# Mutating a nanobody against a MerR family regulator

The target was a DNA-binding transcriptional regulator of the MerR family from Actinomycetes, possibly a single domain of it.

Target sequence: MRIGELSARTGASARSIRYYEQQGLLTAVRTSSGQRVFPEAAVERIRLIQRLFDAGLNSKRMYELLPCMTNPDIRTAWLTDRLRDERERMVVQLAQLAHAVSALDQIIEDMTLGDKAQPSAA

Starting nanobody: EVQLVESGGGVVQPGGSLRLSCVASRIINNIPNMAWYRQTPGNQRDWLATIIGEDYIKYADSVKGRFTVSRDNAKNTVYLQMNSLRPEDTALYYCRDIMFDYWGQGTLVTVSS

Modelled complex:
């Protein structure tokens, strides 16, 4: 199928589909005129890429995980452990961000009180 | 389209070593996602080893400790170093692009007793 049909069937923009190909997550065959033709399997692959992107995984991580996710003969407990490790990393990042927001809230509160006290400089 | 070409097969004595190469016509992102398989006549292909990304390598128990996978990204090449070869290792050896499921034509390894 051409890129326009693939875009319509997956909801991914043509720009995103080209990006996925550039990142090695998707492949196409070229016609004699140089136009991209995608296999039927590209629909399900893009849907999987979209789910992983929505889960916060970047293209480099997807490149490492997709082979395991789509091949039953190499799918192992390692894949599950790897995904669990990525989740734990995100939980740590979430806690760090929450601490940063709390610290900023205190700075904002302190500066609001200082503004009410009317600093003498201009 | 990706094409895979295996080489380095041949005849070797038991206890000997061979190094197989798998050259890809194009490696996307310069990091291979490849696996090695072997096949004897009348049998299904047996998985031997997988290399994914920068730091994941896994071996089948039957070859762990004797076979080593490595890569040269500048040459778009993945290697299978096979040591302490046995007559049971006689097979046609394949590399596979596991991202898009391309296969090479295979290279024959014969370990003669």
């Amino acid at each position: 199928m051409r890129i326009g049909e693939l875009s319509a069937r997956t909801g991914a923009s043509a720009r995103s589909i080209r990006y996925y190909e550039q990142q090695g997550l998707l492949t196409a065959v070229r016609t004699s005129s140089g136009q991209r033709v995608f296999p039927e399997a590209a629909v399900e692959r893009i849907r999987l890429i979209q789910r992983l992107f929505d889960a916060g995984l970047n293209s480099k991580r997807m490149y490492e995980l997709l082979p395991c996710m789509t091949n039953p003969d190499i799918r192992t407990a390692w894949l599950t452990d790897r995904l669990r490790d990525e989740r734990e990393r995100m939980v740590v990042q979430l806690a760090q961000l929450a601490h940063a927001v709390s610290a900023l809230d205190q700075i904002i509160e302190d500066m609001t009180l200082g503004d009410k006290a009317q600093p003498s400089a201009a | 389209e990706v094409q895979l070409v295996e080489s380095g097969g041949g005849v070797v004595q038991p206890g000997g070593s061979l190094r197989l190469s798998c050259v890809a016509s194009r490696i996307i992102n310069n990091i291979p996602n490849m696996a090695w398989y072997r096949q004897t006549p009348g049998n299904q292909r047996d998985w031997l080893a997988t290399i994914i990304g920068e730091d994941y390598i896994k071996y089948a128990d039957s070859v762990k400790g004797r076979f080593t996978v490595s890569r040269d990204n500048a040459k778009n090449t993945v290697y299978l170093q096979m040591n302490s070869l046995r007559p049971e290792d006689t097979a046609l050896y394949y590399c596979r692009d596991i991202m898009f499921d391309y296969w090479g034509q295979g290279t024959l390894v014969t370990v003669s007793s």

The site combined helical residues of the target, including Arg45, Tyr63, Glu64, Pro67 and Trp78, with loops around Thr27 and Asp73. Numbering is sequential along each chain, without an antibody scheme. Mutations always refer to the nanobody, whose binding loops are CDR1, CDR2 and CDR3.

All structures and outcomes here are computed predictions, and real binding may differ. Each variant was made from the running best, initially the starting nanobody, and compared with it.

1. Met99Asn changed a CDR3 residue that lay against the target's Tyr63, Leu66 and Pro67 and hydrogen-bonded through its backbone to Arg45. The variant ranked lower and could not be placed reliably. In this setting, a short polar amide probably could not replace methionine's flexible, nonpolar reach.

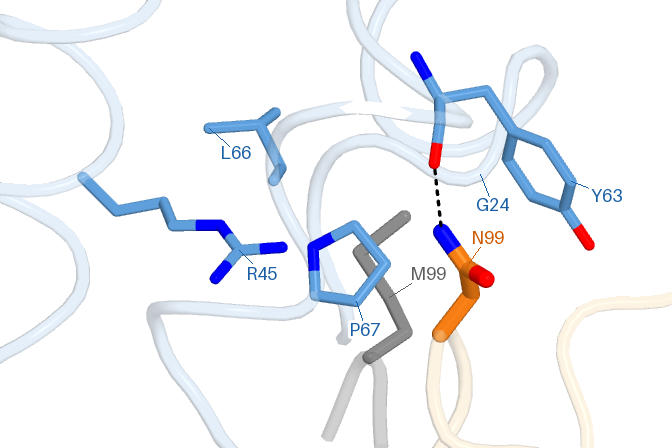
Met99Asn is shown near the target's Tyr63, Leu66 and Pro67, with the old side chain gray, the new one orange and target residues blue. Only one of the repeated predictions is pictured each time, with dashes for its possible hydrogen bonds; the discussion ignores those that don't recur across predictions.

2. Asn33Ala+Ile52Leu+Met99Asn combined that mutation with two others. Asn33 in CDR1 touched the target's Tyr63 and Pro67 and hydrogen-bonded to the Tyr63 backbone, while Ile52 in CDR2 rested on Glu64. Computed binding went down, and the pose was uncertain. Met99Asn had been unfavorable alone, so little could be learned about its companions.

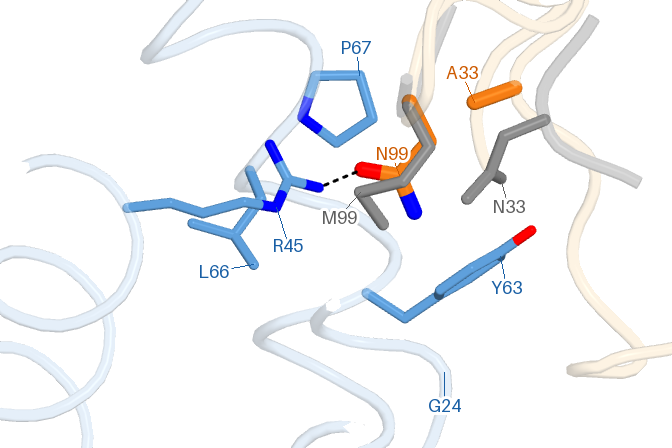
Met99Asn and Asn33Ala are shown with the target's Arg45, Tyr63 and Pro67.

3. Phe100Leu replaced a CDR3 ring that sat against the target's Leu25, Leu26, Thr27 and Arg45. The result was a predicted loss, with no dependable complex. Leucine is also hydrophobic, which suggests that the ring's size or flat shape mattered.

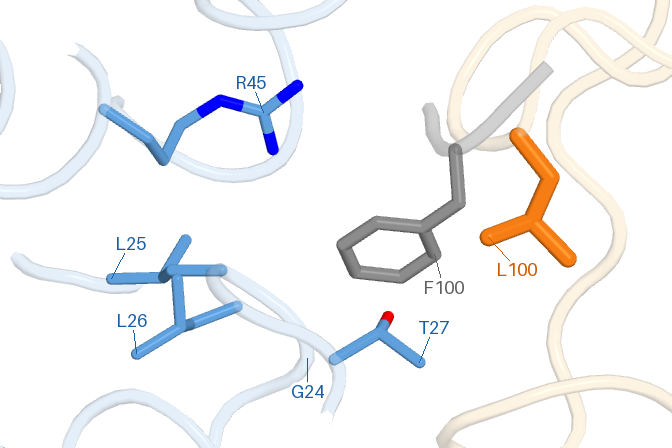
Phe100Leu is shown beside the target's Leu25, Leu26, Thr27 and Arg45.

4. Pro32Asp altered a CDR1 residue with no consistent target contact. This variant ranked lower and found no clear binding position. Lost contacts could not explain that, although removing a rigid proline may have changed the loop's shape.

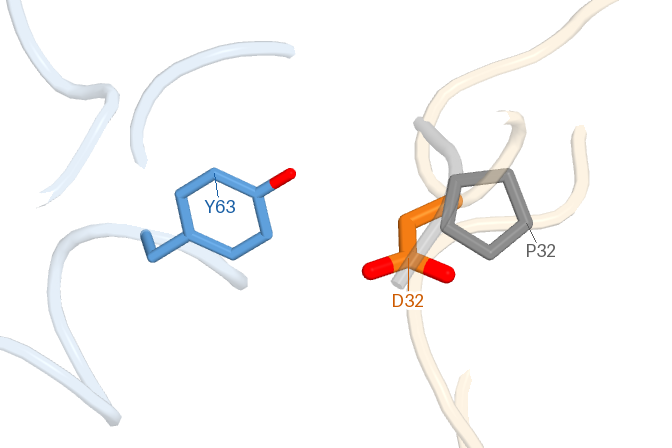
Pro32Asp is shown near the target's Tyr63.

5. Phe100Lys exchanged the ring lying on the target's Leu25 to Thr27 and Arg45 for a charged chain. Computed binding fell, leaving the placement unresolved. Lysine lacks a broad nonpolar face and may also have been repelled by Arg45.

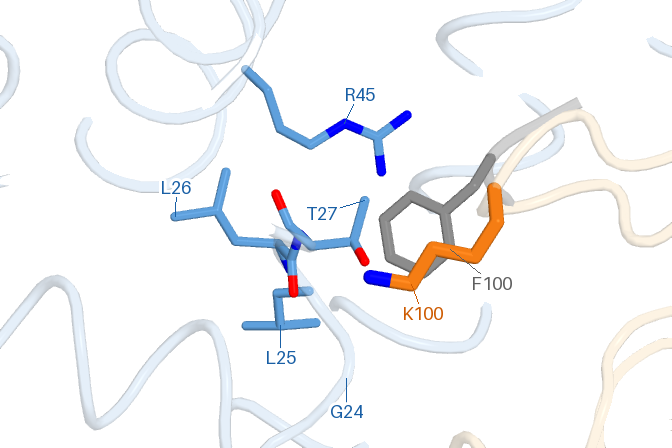
Phe100Lys is overlaid on the earlier pose, beside the target's Leu25, Thr27 and Arg45.

6. Gly53Arg added a long side chain in CDR2, where glycine only grazed the target's Glu64. The ranking was essentially unchanged, and the starting nanobody remained the running best. Arginine lay against Tyr63 and formed a salt bridge with Glu64, but it also approached the target's Lys60. Attraction and repulsion may have cancelled.

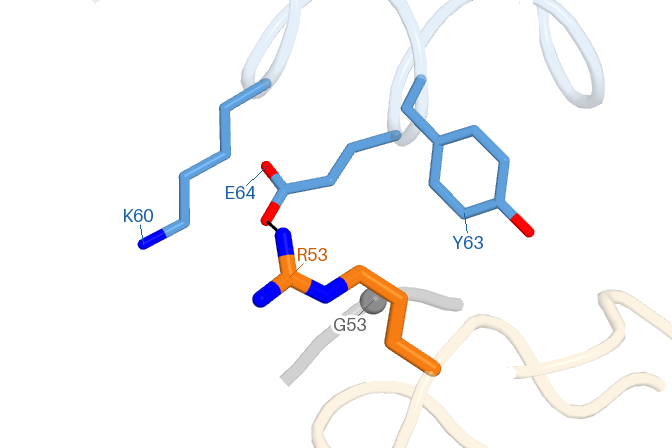
Gly53Arg is shown with the target's Lys60, Tyr63 and Glu64.

7. Gly53Pro+Lys58Gln+Ile98Leu changed two CDR2 residues that skimmed the target's Glu64 and Thr76, respectively, and a CDR3 residue that contacted Pro67 and Ile74. The combination gave a predicted gain and became the running best. Pro53 settled against Glu64, Gln58 brushed Arg75, and Leu98 kept the Ile74 contact and a backbone hydrogen bond to Asn71. The nanobody's Ile52 now reached Trp78, and its Glu54 formed a salt bridge with Arg61, though close to the like-charged Glu64. Proline may have stiffened CDR2 usefully, but no mutation was tested separately.

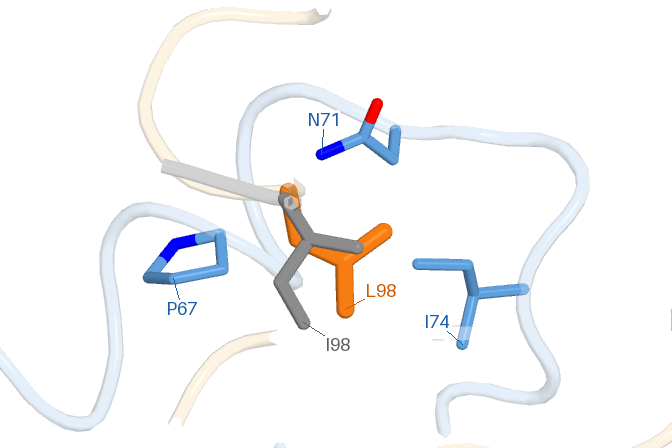
Ile98Leu is shown with the target's Pro67, Asn71 and Ile74.

8. Pro32Asp+Asn33Ser+Met99Asn altered the residues facing one target helix. Pro32 lightly touched Tyr63, Asn33 rested on Pro67, and Met99 contacted Tyr63, Leu66 and Pro67. A large predicted loss followed, without a trustworthy pose. Two of these mutations had already been unfavorable singly, so the effect of Asn33Ser remained unknown.

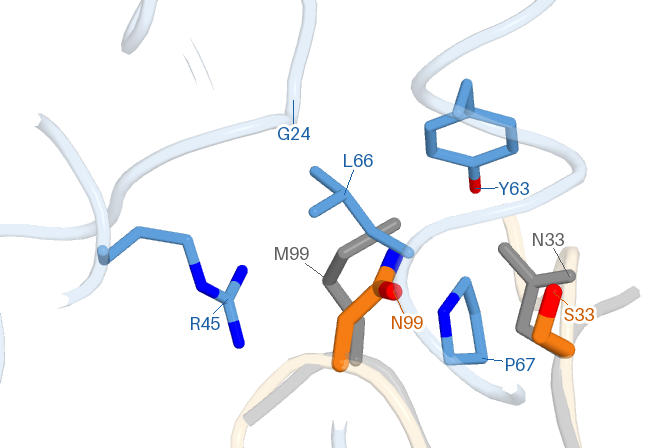
Met99Asn and Asn33Ser are overlaid on the earlier pose, near the target's Tyr63, Leu66 and Pro67.

9. Ile28Leu+Ile31Ser+Pro32Asp+Met99Asn changed two CDR1 isoleucines that by now had no steady target contact, along with the proline beside the target's Tyr63 and the methionine on Tyr63, Leu66 and Pro67. Computed binding went up, and all four mutations entered the running best. Ser31 hydrogen-bonded to the target's Lys60 and Glu64, Asp32 to Tyr63, and Asn99 to the Tyr63 backbone, while Leu28 made no lasting contact. The nanobody's Arg26 also bonded to Tyr63, its Asn33 bonded to the Glu64 backbone, and Pro53 reached Trp78. Glu54 left Arg61 and Glu64, and Leu98 lost its bond to Asn71. Asp32 and Asn99, each unfavorable alone in the starting nanobody, apparently suited a rearranged polar network, perhaps enabled by the small Ser31.

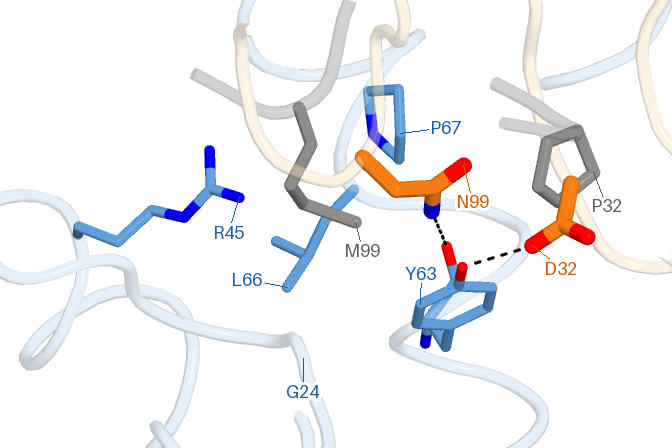
Met99Asn and Pro32Asp are shown around the target's Tyr63, Leu66 and Pro67.

10. Arg26Met+Pro53Ser+Tyr56Asp+Leu98Phe involved all three loops. Arg26 hydrogen-bonded to the target's Tyr63, Pro53 and Tyr56 both lay against Trp78, and Leu98 grazed Pro67, Asn71 and Ile74. The variant ranked far lower and could not be positioned with confidence. Removing a hydrogen-bond donor and making Trp78's partners more polar were plausible causes, though inseparable here.

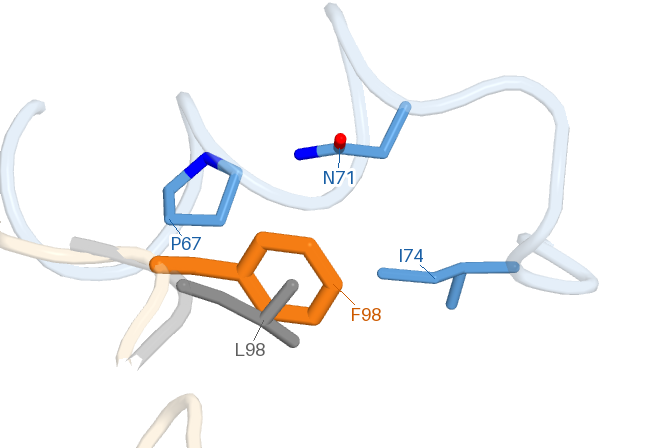
Leu98Phe is overlaid on the earlier pose, near the target's Pro67, Asn71 and Ile74.

11. Ser31Val replaced the CDR1 serine that nestled against the target's Tyr63 and hydrogen-bonded to Lys60 and Glu64. Computed binding dropped sharply, and no reliable complex emerged. Valine is branched and has no hydroxyl, so this single mutation suggested that the new arrangement needed a small polar residue here.

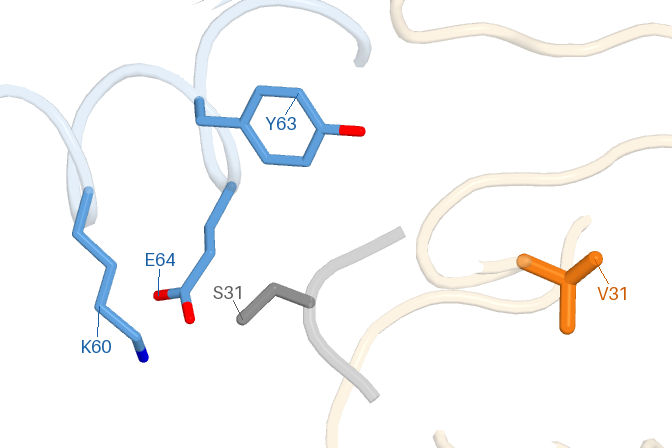
Ser31Val is overlaid on the earlier pose, beside the target's Lys60, Tyr63 and Glu64.

12. Arg26Lys+Ser31Lys+Leu98Trp replaced the arginine bonded to the target's Tyr63, the serine bonded to Lys60 and Glu64, and the leucine at the edge of Pro67. The predicted loss was large and the pose doubtful. Lysine at 31 may have been too long or too near the target's Lys60, but the other mutations could also have contributed.

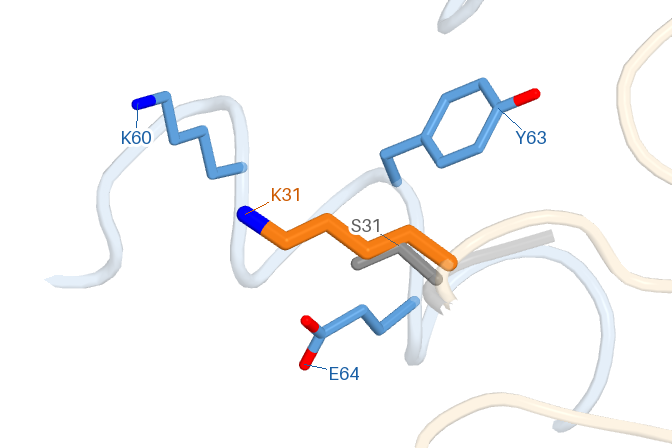
Ser31Lys is shown with the target's Lys60, Tyr63 and Glu64.

13. Asn33Ser shortened a CDR1 residue that touched the target's Pro67 and hydrogen-bonded to the Glu64 backbone. It ranked higher and was carried forward. Serine kept the Pro67 contact, yet the backbone bond disappeared, as did the bond from the nanobody's Ser31 to Lys60. The contacts did not explain the gain, though a smaller residue may have fitted the rearranged loop more easily.

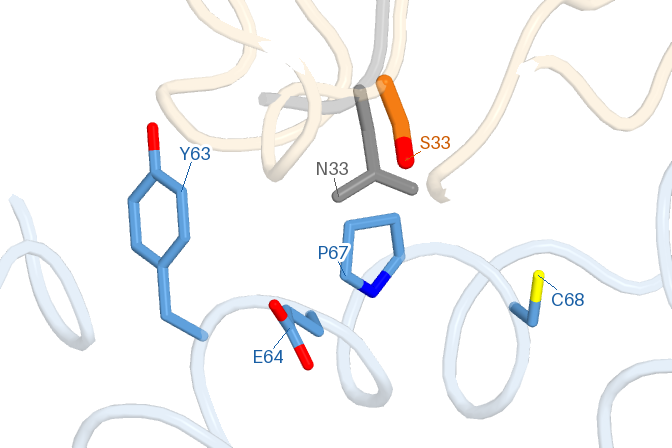
Asn33Ser is shown near the target's Tyr63, Glu64, Pro67 and Cys68.

14. Asn29Thr changed a CDR1 residue that no longer held any regular contact with the target. Computed binding stayed level, and the mutation was not kept. Threonine also stayed clear of the target, consistent with a position outside the interface.

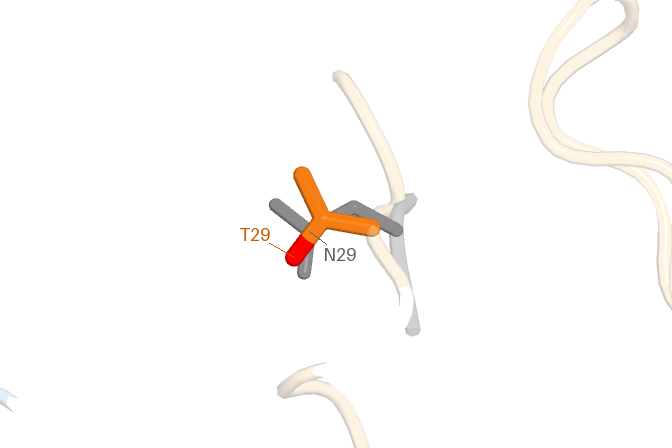
Asn29Thr is shown with no target residue close enough to draw.

15. Ser31Asn+Asp32Glu+Leu98Arg+Phe100Trp enlarged four interface residues. Ser31 hydrogen-bonded to the target's Glu64 and Asp32 to Tyr63, while Leu98 rested on Pro67 and Phe100 now lay against Gly24 and Tyr63. The variant ranked much lower, with no settled pose. Even chemically similar replacements may have crowded Tyr63 or displaced hydrogen-bonding groups, although no single cause was isolated.

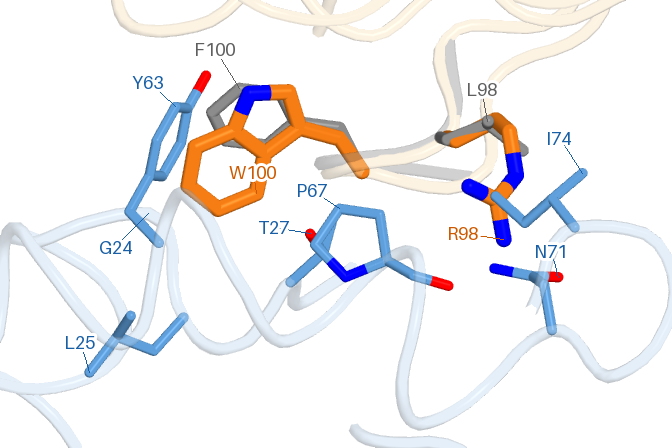
Leu98Arg and Phe100Trp are overlaid on the earlier pose, near the target's Gly24, Tyr63 and Pro67.

16. Glu54Leu+Arg96Tyr+Leu98Lys replaced a CDR2 glutamate now paired with the target's Arg82, a CDR3 arginine hydrogen-bonded to Asn71, and the leucine on Pro67. Computed binding fell steeply, and the model could not place the nanobody reliably. The loss of a salt bridge, a changed partner for Asn71 and a charge beside nonpolar Pro67 could each have played a part.

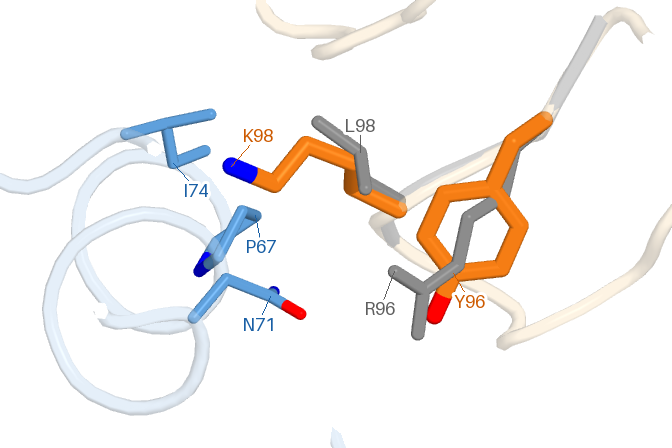
Leu98Lys and Arg96Tyr are overlaid on the earlier pose, near the target's Pro67, Asn71 and Ile74.

17. Tyr102Phe removed the hydroxyl from a CDR3 residue that just brushed the target's Thr27. There was no clear predicted gain or loss, so the running best stood. Phenylalanine made no persistent contact, suggesting that the hydroxyl had contributed little.

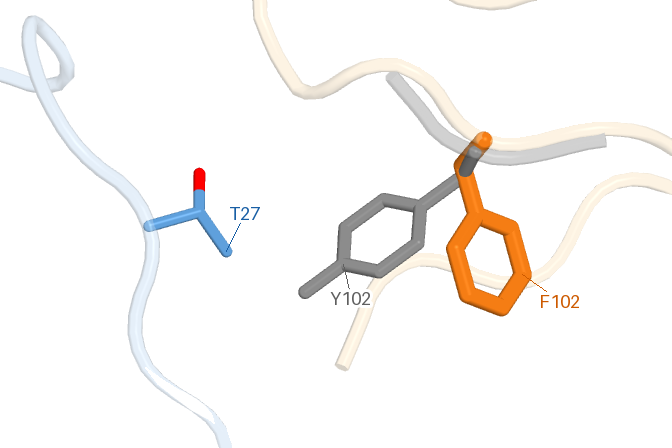
Tyr102Phe is shown near the target's Thr27.

18. Ile52Leu moved the branch point of a CDR2 side chain lying against the target's Cys68 and Trp78. This brought a predicted gain and a new running best. Leucine kept the Trp78 contact but not that with Cys68. Its shape may have suited the indole ring better, although the contacts alone did not show why.

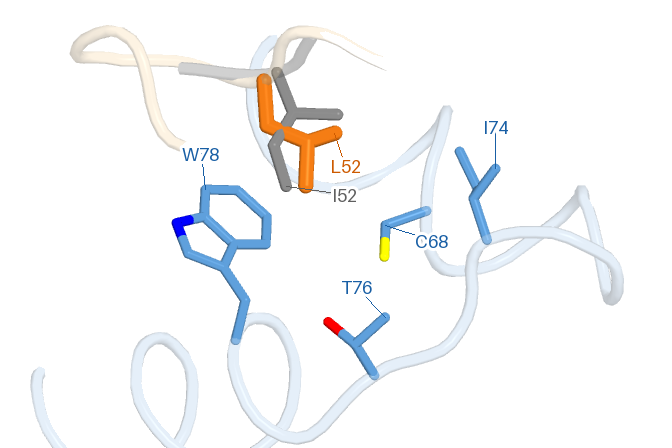
Ile52Leu is shown with the target's Cys68, Ile74, Thr76 and Trp78.

The best design overall was variant 18, carrying Ile28Leu+Ile31Ser+Pro32Asp+Asn33Ser+Ile52Leu+Gly53Pro+Lys58Gln+Ile98Leu+Met99Asn. It ranked far higher than the starting nanobody, and its interface was predicted with moderate confidence.

Final nanobody: EVQLVESGGGVVQPGGSLRLSCVASRILNNSDSMAWYRQTPGNQRDWLATILPEDYIQYADSVKGRFTVSRDNAKNTVYLQMNSLRPEDTALYYCRDLNFDYWGQGTLVTVSS

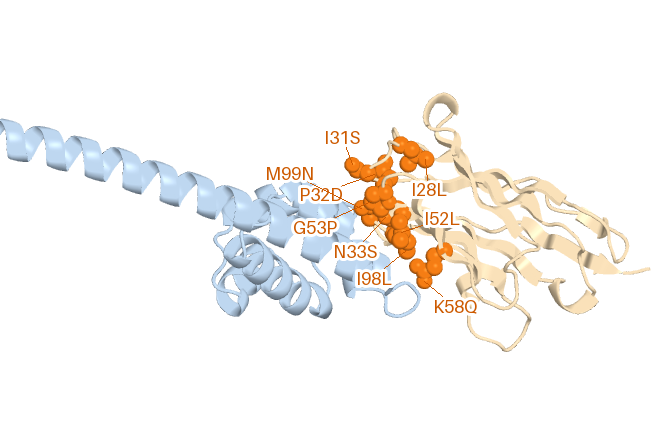
The final complex shows the target in pale blue, the nanobody in pale orange and the mutated side chains as orange spheres.

Against this target, the predictions favored a polar network around its Tyr63 and Glu64. The nanobody's Ser31 supplied a small hydroxyl for Glu64, while Arg26, Asp32 and Asn99 hydrogen-bonded to Tyr63. Asp32 and Asn99 were favored only as part of a combination that included Ser31.

Around this network, the favored designs placed Phe100 against the target's Gly24 and Tyr63, a small Ser33 and an aliphatic Leu98 against Pro67, and Arg96 as a donor to Asn71. The target's Trp78 was met by the nonpolar surfaces of Leu52, Pro53 and Tyr56, and the framework residues Trp47 and Thr50 covered Ile74.

The predictions argued most directly against valine at nanobody position 31 and, in the starting pose, leucine or lysine at 100. Larger residues at 31, aromatic or positive residues at 98, and more polar partners for Trp78 were also disfavored, though only in combinations. Conservative mutations at 29 and 102, outside the main interface, made little predicted difference.